# Reshaping a minibinder for a MazG domain

The target is a MazG nucleotide pyrophosphohydrolase domain-containing protein from Gammaproteobacteria, and the sequence used here may be just one domain of it.

Target sequence: MSTPKPIQWYNLLPHPEHLAKMATEDVDAAARTAECKADTICFGIAAIGNLLANTADAGELSDSTARDLGWLLESLGQLTANLTDVQRATKSEMRSRKEKALQADTSEG

The binder is an 81-residue miniprotein, which starts as: MIEEIMERAERFIEKFIKRVEDHLDHHHDDDDDDDDVEVVLYALKKLKKYLKKLKKKKGVTSSEVLKAVSKFLTIILFFPV

The site is mostly helical. One stretch of the target runs from polar Thr33, Lys37 and Thr40 through Phe43 to Leu51 and Thr55, while another supplies Leu69, Leu72, Leu76 and Leu79. The binder meets this surface mainly with its first and third helices.

Each variant alters the binder and is compared with the incumbent, the best design so far. All structures and all shifts in binding described here come from computation, and none has been checked by experiment.

## Alanine in place of Arg8

Arg8, on the binder's first helix, lies against the target's Phe43. With alanine there, predicted binding is essentially unchanged, and the starting design stays. Alanine still touches Phe43, which suggests that arginine's long, charged end adds little.

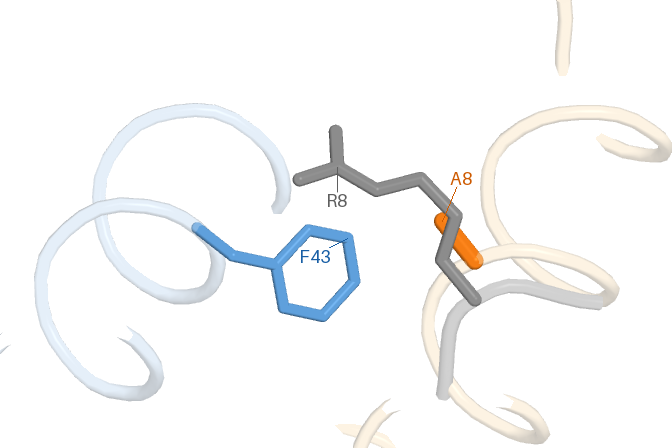
Alanine in place of Arg8 beside Phe43, with the old side chain gray, the new one orange and the target's residues blue. Dashes in these pictures mark polar contacts in a single prediction; only those that persist from model to model count as bonds in the text.

## Histidine in place of Phe12

One turn along, the binder's Phe12 rests on the target's Asp39, Thr40 and Phe43. The histidine variant ranks higher and becomes the incumbent. His12 still packs against Thr40 and Phe43, and it adds a hydrogen bond to Thr40. A ring with polar nitrogens may suit this partly polar patch, since it can both cover the threonine and pair with it.

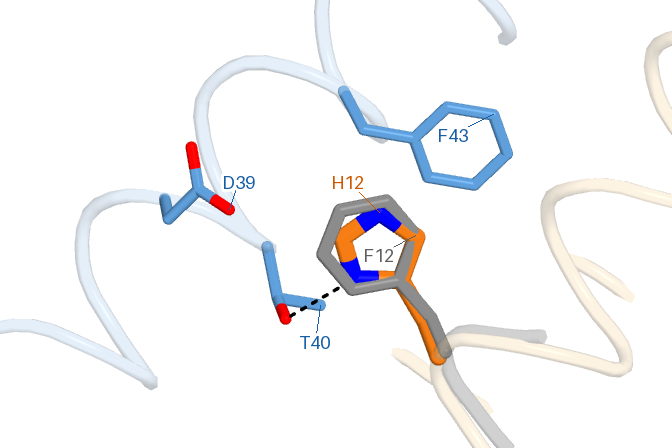
Histidine in place of Phe12, with the target's Asp39, Thr40 and Phe43.

## Methionine in place of Leu77

Near the end of the binder's third helix, Leu77 contacts the target's Ser75, Leu76 and Leu79. Methionine ranks about level with it, so leucine stays. The longer side chain keeps these partners and reaches the target's Leu72, but the binder's Leu73 loses that same contact, so the changes may cancel.

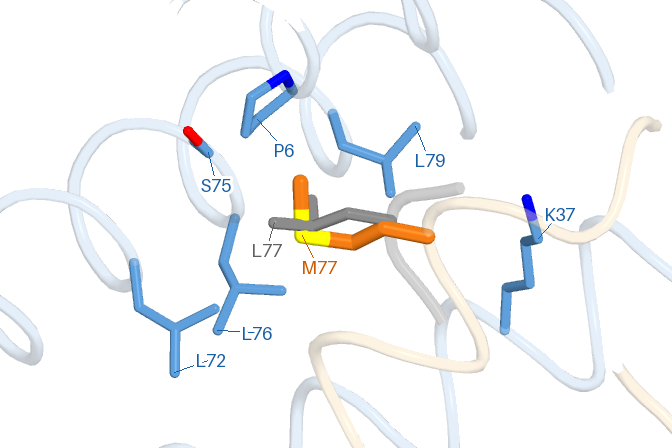
Methionine in place of Leu77, with target residues including Leu72, Ser75, Leu76 and Leu79.

## Serine in place of Ala9

Ala9 is another first-helix neighbor of the target's Phe43. Serine leaves predicted affinity about where it was and is not adopted. It maintains the Phe43 contact, while the binder's Ile76 picks up the target's Ile41. The small hydroxyl seems to fit, but it finds no hydrogen-bond partner on the target.

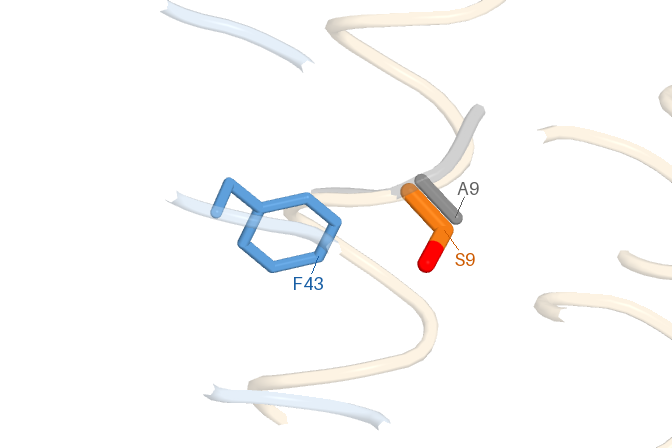
Serine in place of Ala9, next to the target's Phe43.

## Tyrosine in place of Arg8

This variant puts an aromatic ring where the binder's Arg8 meets the target's Phe43. Predicted binding is weaker, and arginine stays. Tyrosine does pack on Phe43, and the binder's Leu77 even gains the target's Trp9, so the contacts do not explain the drop. Since alanine is tolerated, the cost probably comes from adding the ring rather than losing the charge.

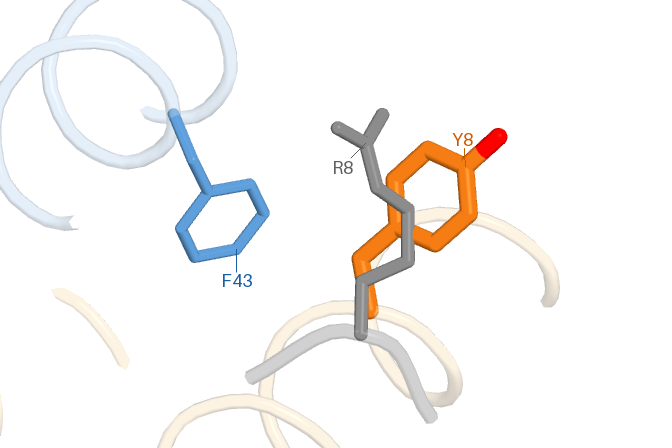
Tyrosine in place of Arg8, beside the target's Phe43.

## Isoleucine in place of Leu77

Here the binder's Leu77, lying on the target's Ser75, Leu76 and Leu79, gives way to its isomer. The two are comparable by the score, and the incumbent stands. Isoleucine, which branches closer to the backbone, holds Ser75 and Leu76 but misses Leu79, apparently at little cost.

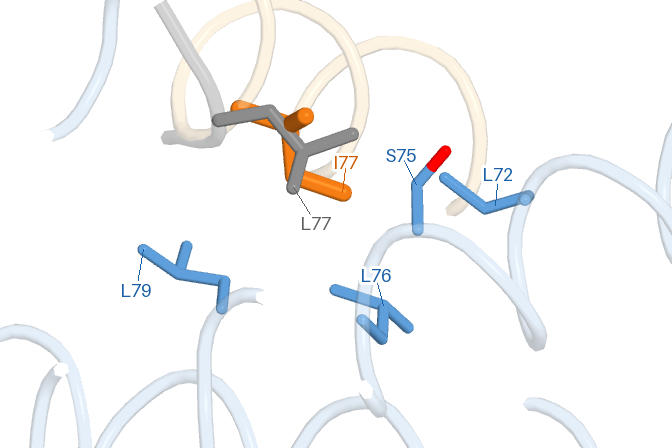
Isoleucine in place of Leu77, with the target's Leu72, Ser75, Leu76 and Leu79.

## Tryptophan in place of Phe72

Phe72, on the binder's third helix, covers the target's Thr40. Tryptophan ranks lower and is dropped. It keeps Thr40 and extends to Phe43, but the binder's Lys15 and Phe16 both lose the target's Cys36, and Phe16 also leaves Thr40. The larger ring may be nudging the first helix away from the target.

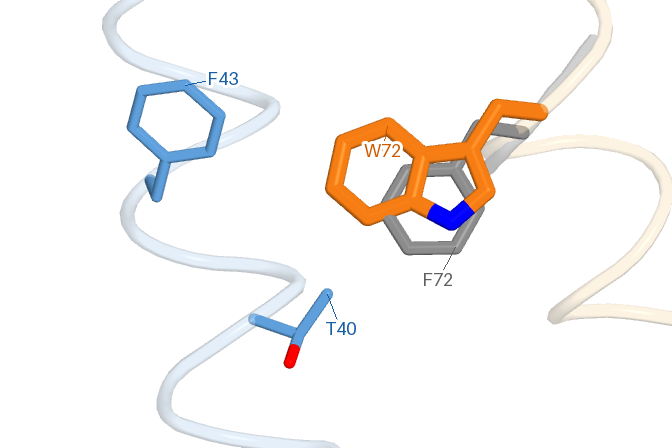
Tryptophan in place of Phe72, with the target's Thr40 and Phe43.

## Phenylalanine in place of Val65

Earlier in the third helix, the binder's Val65 sits against the target's Leu51. With phenylalanine, predicted binding is far weaker, and valine stays. The variant has no reliably placed complex from which to read contacts. One plausible cause is crowding, because the binder's Ile5, Leu66 and Val69 already surround Leu51.

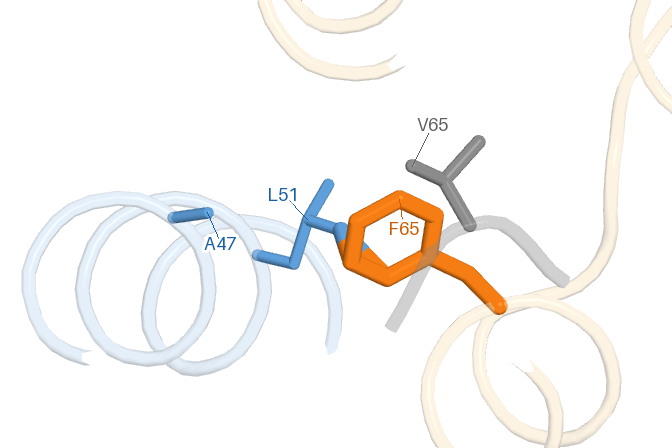
Phenylalanine in place of Val65, near the target's Ala47 and Leu51.

## Leucine in place of Arg19

Arg19, on the binder's first helix, hydrogen-bonds to the target's Thr33 and packs against Thr33 and Cys36. Leucine makes no appreciable difference to the ranking and is not kept. It retains only Cys36, while the binder's Val81 gains the target's Ala30. The arginine's hydrogen bond appears dispensable, or else the new packing makes up for it.

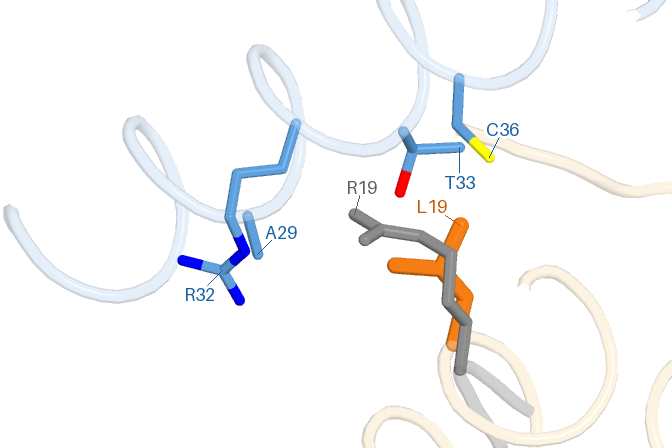
Leucine in place of Arg19, with the target's Ala29, Arg32, Thr33 and Cys36.

## Tryptophan in place of Phe16, alanine in place of Ser70, valine in place of Phe79

The binder's Phe16, in the first helix, lies on the target's Cys36, Lys37 and Thr40. Ser70, in the third, only grazes the target's Leu69 and Leu72, and Phe79, in the tail, hydrogen-bonds through its backbone to Lys37. Predicted affinity is higher with the three replacements, and all pass into the new incumbent.

Trp16 keeps Cys36 and Lys37 and forms a hydrogen bond to Thr40, which phenylalanine's ring cannot do. Ala70 and Val79 make the same contacts as their predecessors. Elsewhere, the binder's Leu66 gains the target's Leu52, and Val81 gains Ala30. The new bond could help, as could alanine's preference for helices, but no single replacement can be credited.

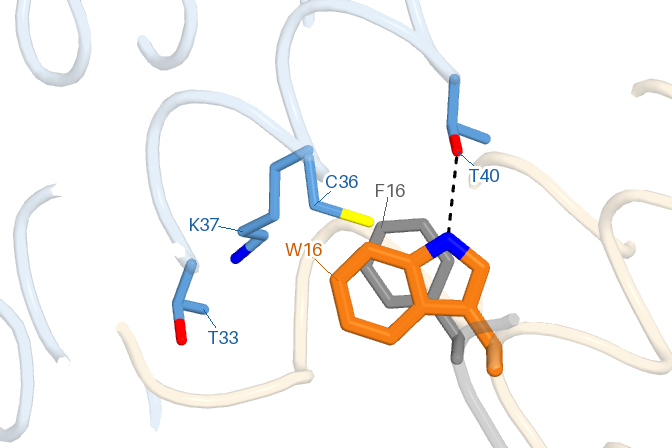
Tryptophan in place of Phe16, with the target's Thr33, Cys36, Lys37 and Thr40.

## Lysine in place of Ile2, glutamine in place of His12, asparagine in place of Ala70

The binder's Ile2 brushes the target's Leu51, and Ala70 brushes Leu69 and Leu72. His12 packs on the target's Asp39, Thr40 and Phe43 and hydrogen-bonds to Thr40. This variant is far inferior by the score and is discarded. Its placement on the target is too uncertain to interpret. Losing the ring at position 12 or putting polar groups near leucines could each hurt, and these effects cannot be separated.

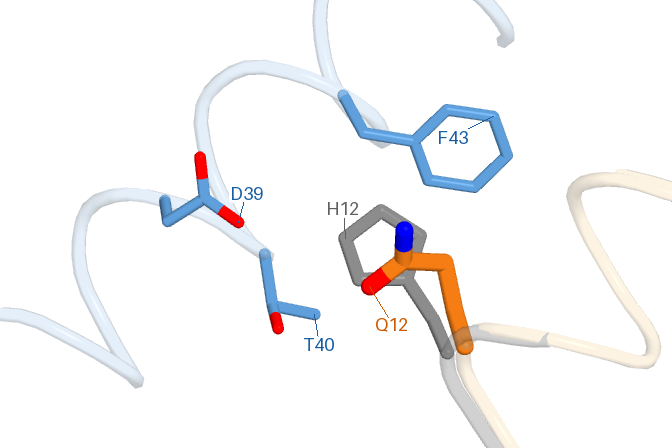
Glutamine in place of His12, with the variant laid onto the earlier design's pose near the target's Asp39, Thr40 and Phe43.

## Phenylalanine in place of Ile5

Early in the first helix, the binder's Ile5 contacts the target's Ala47, Asn50 and Leu51. Phenylalanine gives lower predicted affinity, so isoleucine stays. The binder shifts, leaving the ring on the target's Phe43, Gly44 and Ala47. The binder's Met1 and Ile2 find new contacts, but Ala9 and His12 lose Phe43, and Lys15 loses Cys36. The ring probably cannot fit isoleucine's spot without displacing the helix.

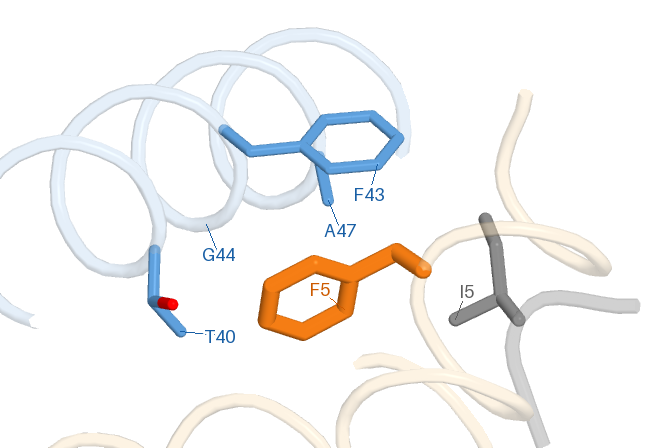
Phenylalanine in place of Ile5, with the old binder laid onto the new pose beside the target's Thr40, Phe43, Gly44 and Ala47.

## Lysine in place of Pro80

In the incumbent's tail, Pro80 makes only glancing contact with the target's Thr33. The lysine variant ranks about the same, and proline remains. Lysine finds no lasting partner, while the binder's Val81 trades packing on the target's Ala30 for a backbone hydrogen bond to Thr33. The side chain at position 80 seems to contribute little.

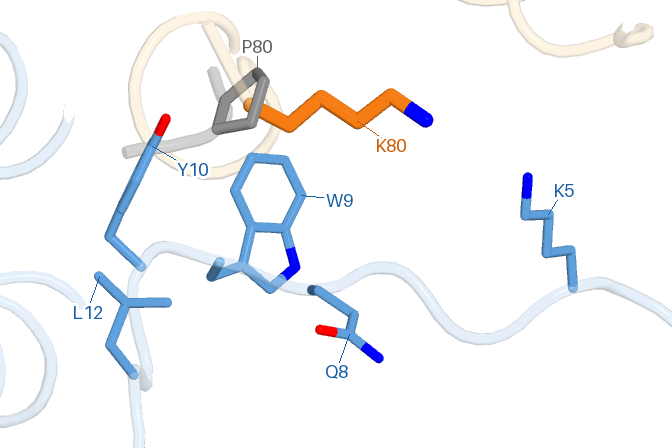
Lysine in place of Pro80, with the target's Lys5, Gln8, Trp9, Tyr10 and Leu12.

## Phenylalanine in place of His12

This replacement restores the binder's original residue where His12 contacts the target's Asp39, Thr40 and Phe43 and hydrogen-bonds to Thr40. Predicted binding holds roughly steady, and histidine stays. Phenylalanine keeps the packing without the bond. Histidine's earlier advantage therefore seems to depend on its surroundings, perhaps because the binder's Trp16 now gives Thr40 a partner of its own.

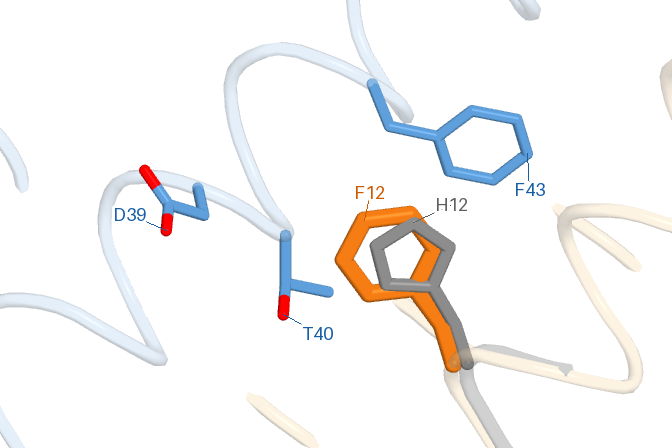
Phenylalanine in place of His12, with the target's Asp39, Thr40 and Phe43.

## Methionine in place of Leu77, alongside Trp16, Ala70 and Val79

The binder's Leu77 still rests on the target's Ser75, Leu76 and Leu79. With methionine, predicted binding is stronger, and this variant takes over as the incumbent. Met77 keeps those partners, reaches the target's Trp9 and makes a backbone hydrogen bond to Lys37. The binder's Phe78 gains the target's Gln8 and Leu12, and Val81 pairs backbone to backbone with Leu12, although Leu73 again loses the target's Leu72.

Flexible methionine seems to help the binder's end settle against the target's N-terminal region. The same replacement was neutral earlier, so the benefit probably relies on one or more of the three replacements adopted since.

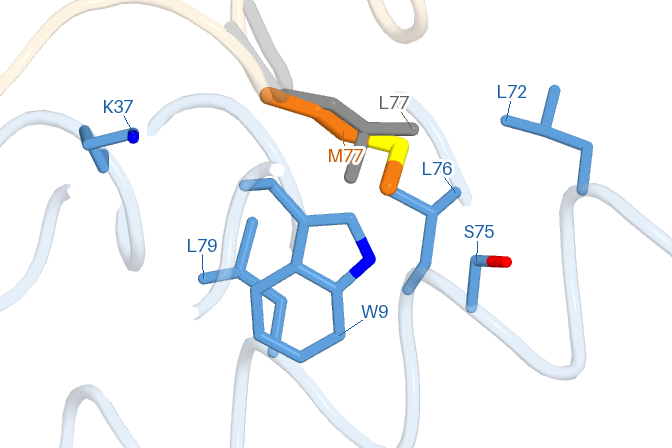
Methionine in place of Leu77, with the target's Trp9, Lys37, Leu72, Ser75, Leu76 and Leu79.

## Phenylalanine in place of Leu73

Leu73, on the binder's third helix, fits against the target's Thr40, Gly44 and Leu76. Phenylalanine is inferior by the score and is set aside. The ring adds the target's Ile41 and Phe43, and the binder's Leu66 gains Thr55, but Ile76 loses its packing on Lys37 and Phe78 loses Gln8. The hollow over Gly44 may admit a ring only by disturbing the end of the helix.

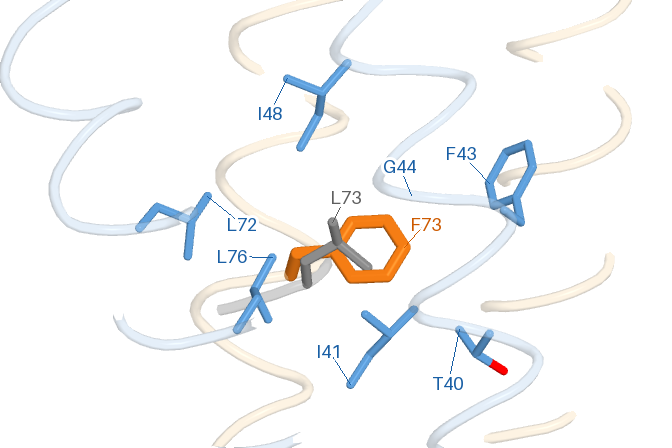
Phenylalanine in place of Leu73, with target residues including Thr40, Ile41, Phe43, Gly44 and Leu76.

## Methionine in place of Lys15, alanine in place of Ser62, isoleucine in place of Thr74

The binder's Lys15 packs on the target's Cys36 and forms a salt bridge with Asp39. On the third helix, Ser62 touches the target's Asn54 and hydrogen-bonds to Thr55, while Thr74 skims Leu72. Predicted affinity is about the same after all three replacements, and none is kept.

Met15 loses the salt bridge and hardly meets the target, Ala62 retains only Asn54, and Ile74 now packs on Leu72. The binder's Leu73 also lets go of Thr40, and Phe78 of Gln8. The polar links may be minor, or the new hydrophobic contact may offset their loss.

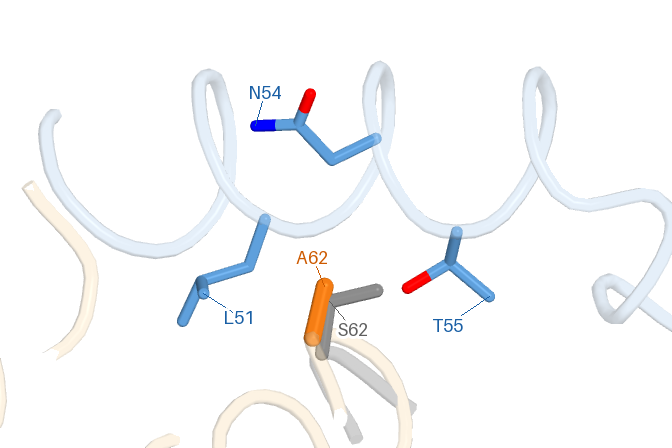
Alanine in place of Ser62, with the target's Leu51, Asn54 and Thr55.

## Valine in place of Leu66, tryptophan in place of Leu73, tyrosine in place of Phe78

All three positions lie on the binder's third helix. Leu66 contacts the target's Ile48, Leu51, Leu52 and Leu69; Leu73 meets Thr40, Gly44 and Leu76; and Phe78 lies on Gln8, Trp9 and Leu12. The variant ranks far lower, and the incumbent stays. No trustworthy binding pose emerges. Tryptophan is a suspect, given phenylalanine's result at position 73, but the shorter valine or tyrosine's hydroxyl could also be responsible.

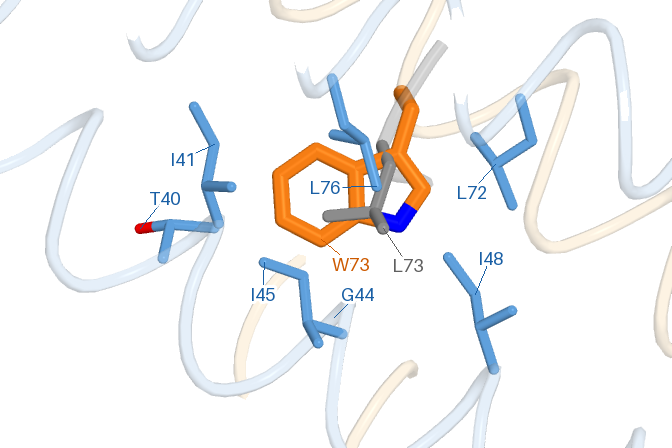
Tryptophan in place of Leu73, with target residues including Thr40, Gly44, Ile48 and Leu76.

## The best design

The best design carries His12, Trp16, Ala70, Met77 and Val79. It ranks far higher than the starting design, and its interface is predicted with confidence.

Final sequence: MIEEIMERAERHIEKWIKRVEDHLDHHHDDDDDDDDVEVVLYALKKLKKYLKKLKKKKGVTSSEVLKAVAKFLTIIMFVPV

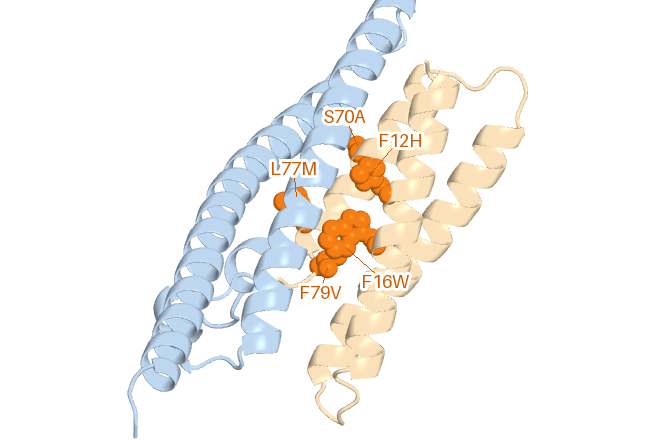
The whole final complex, with the target pale blue, the binder pale orange and the side chains that differ from the start as orange spheres.

## What this target wants from a binder

The predictions favor a closely fitted aliphatic core. The binder's Ile5, Val65, Leu66 and Val69 gather around the target's Leu51, and Leu73 covers Gly44. Phe72 completes the packing at the target's Thr40.

Beside that threonine, the favored design uses rings that can also hydrogen-bond, His12 and Trp16. Trp16 was never tested alone, and phenylalanine serves about as well at position 12 in the design that carries it. At the binder's far end, the predictions favor flexible Met77 in the company of Trp16, Ala70 and Val79. There, Met77 and Phe78 engage the target's N-terminal region, while backbone hydrogen bonds hold the target's Lys37 and Leu12.

The binder's edges look more forgiving, accepting alanine at position 8, serine at 9, leucine at 19 or lysine at 80 without a predicted gain. The main thing to avoid is extra aromatic bulk at binder positions 5, 8, 65, 72 and 73. Each ranks lower with a new or larger ring, even where that ring touches more of the target.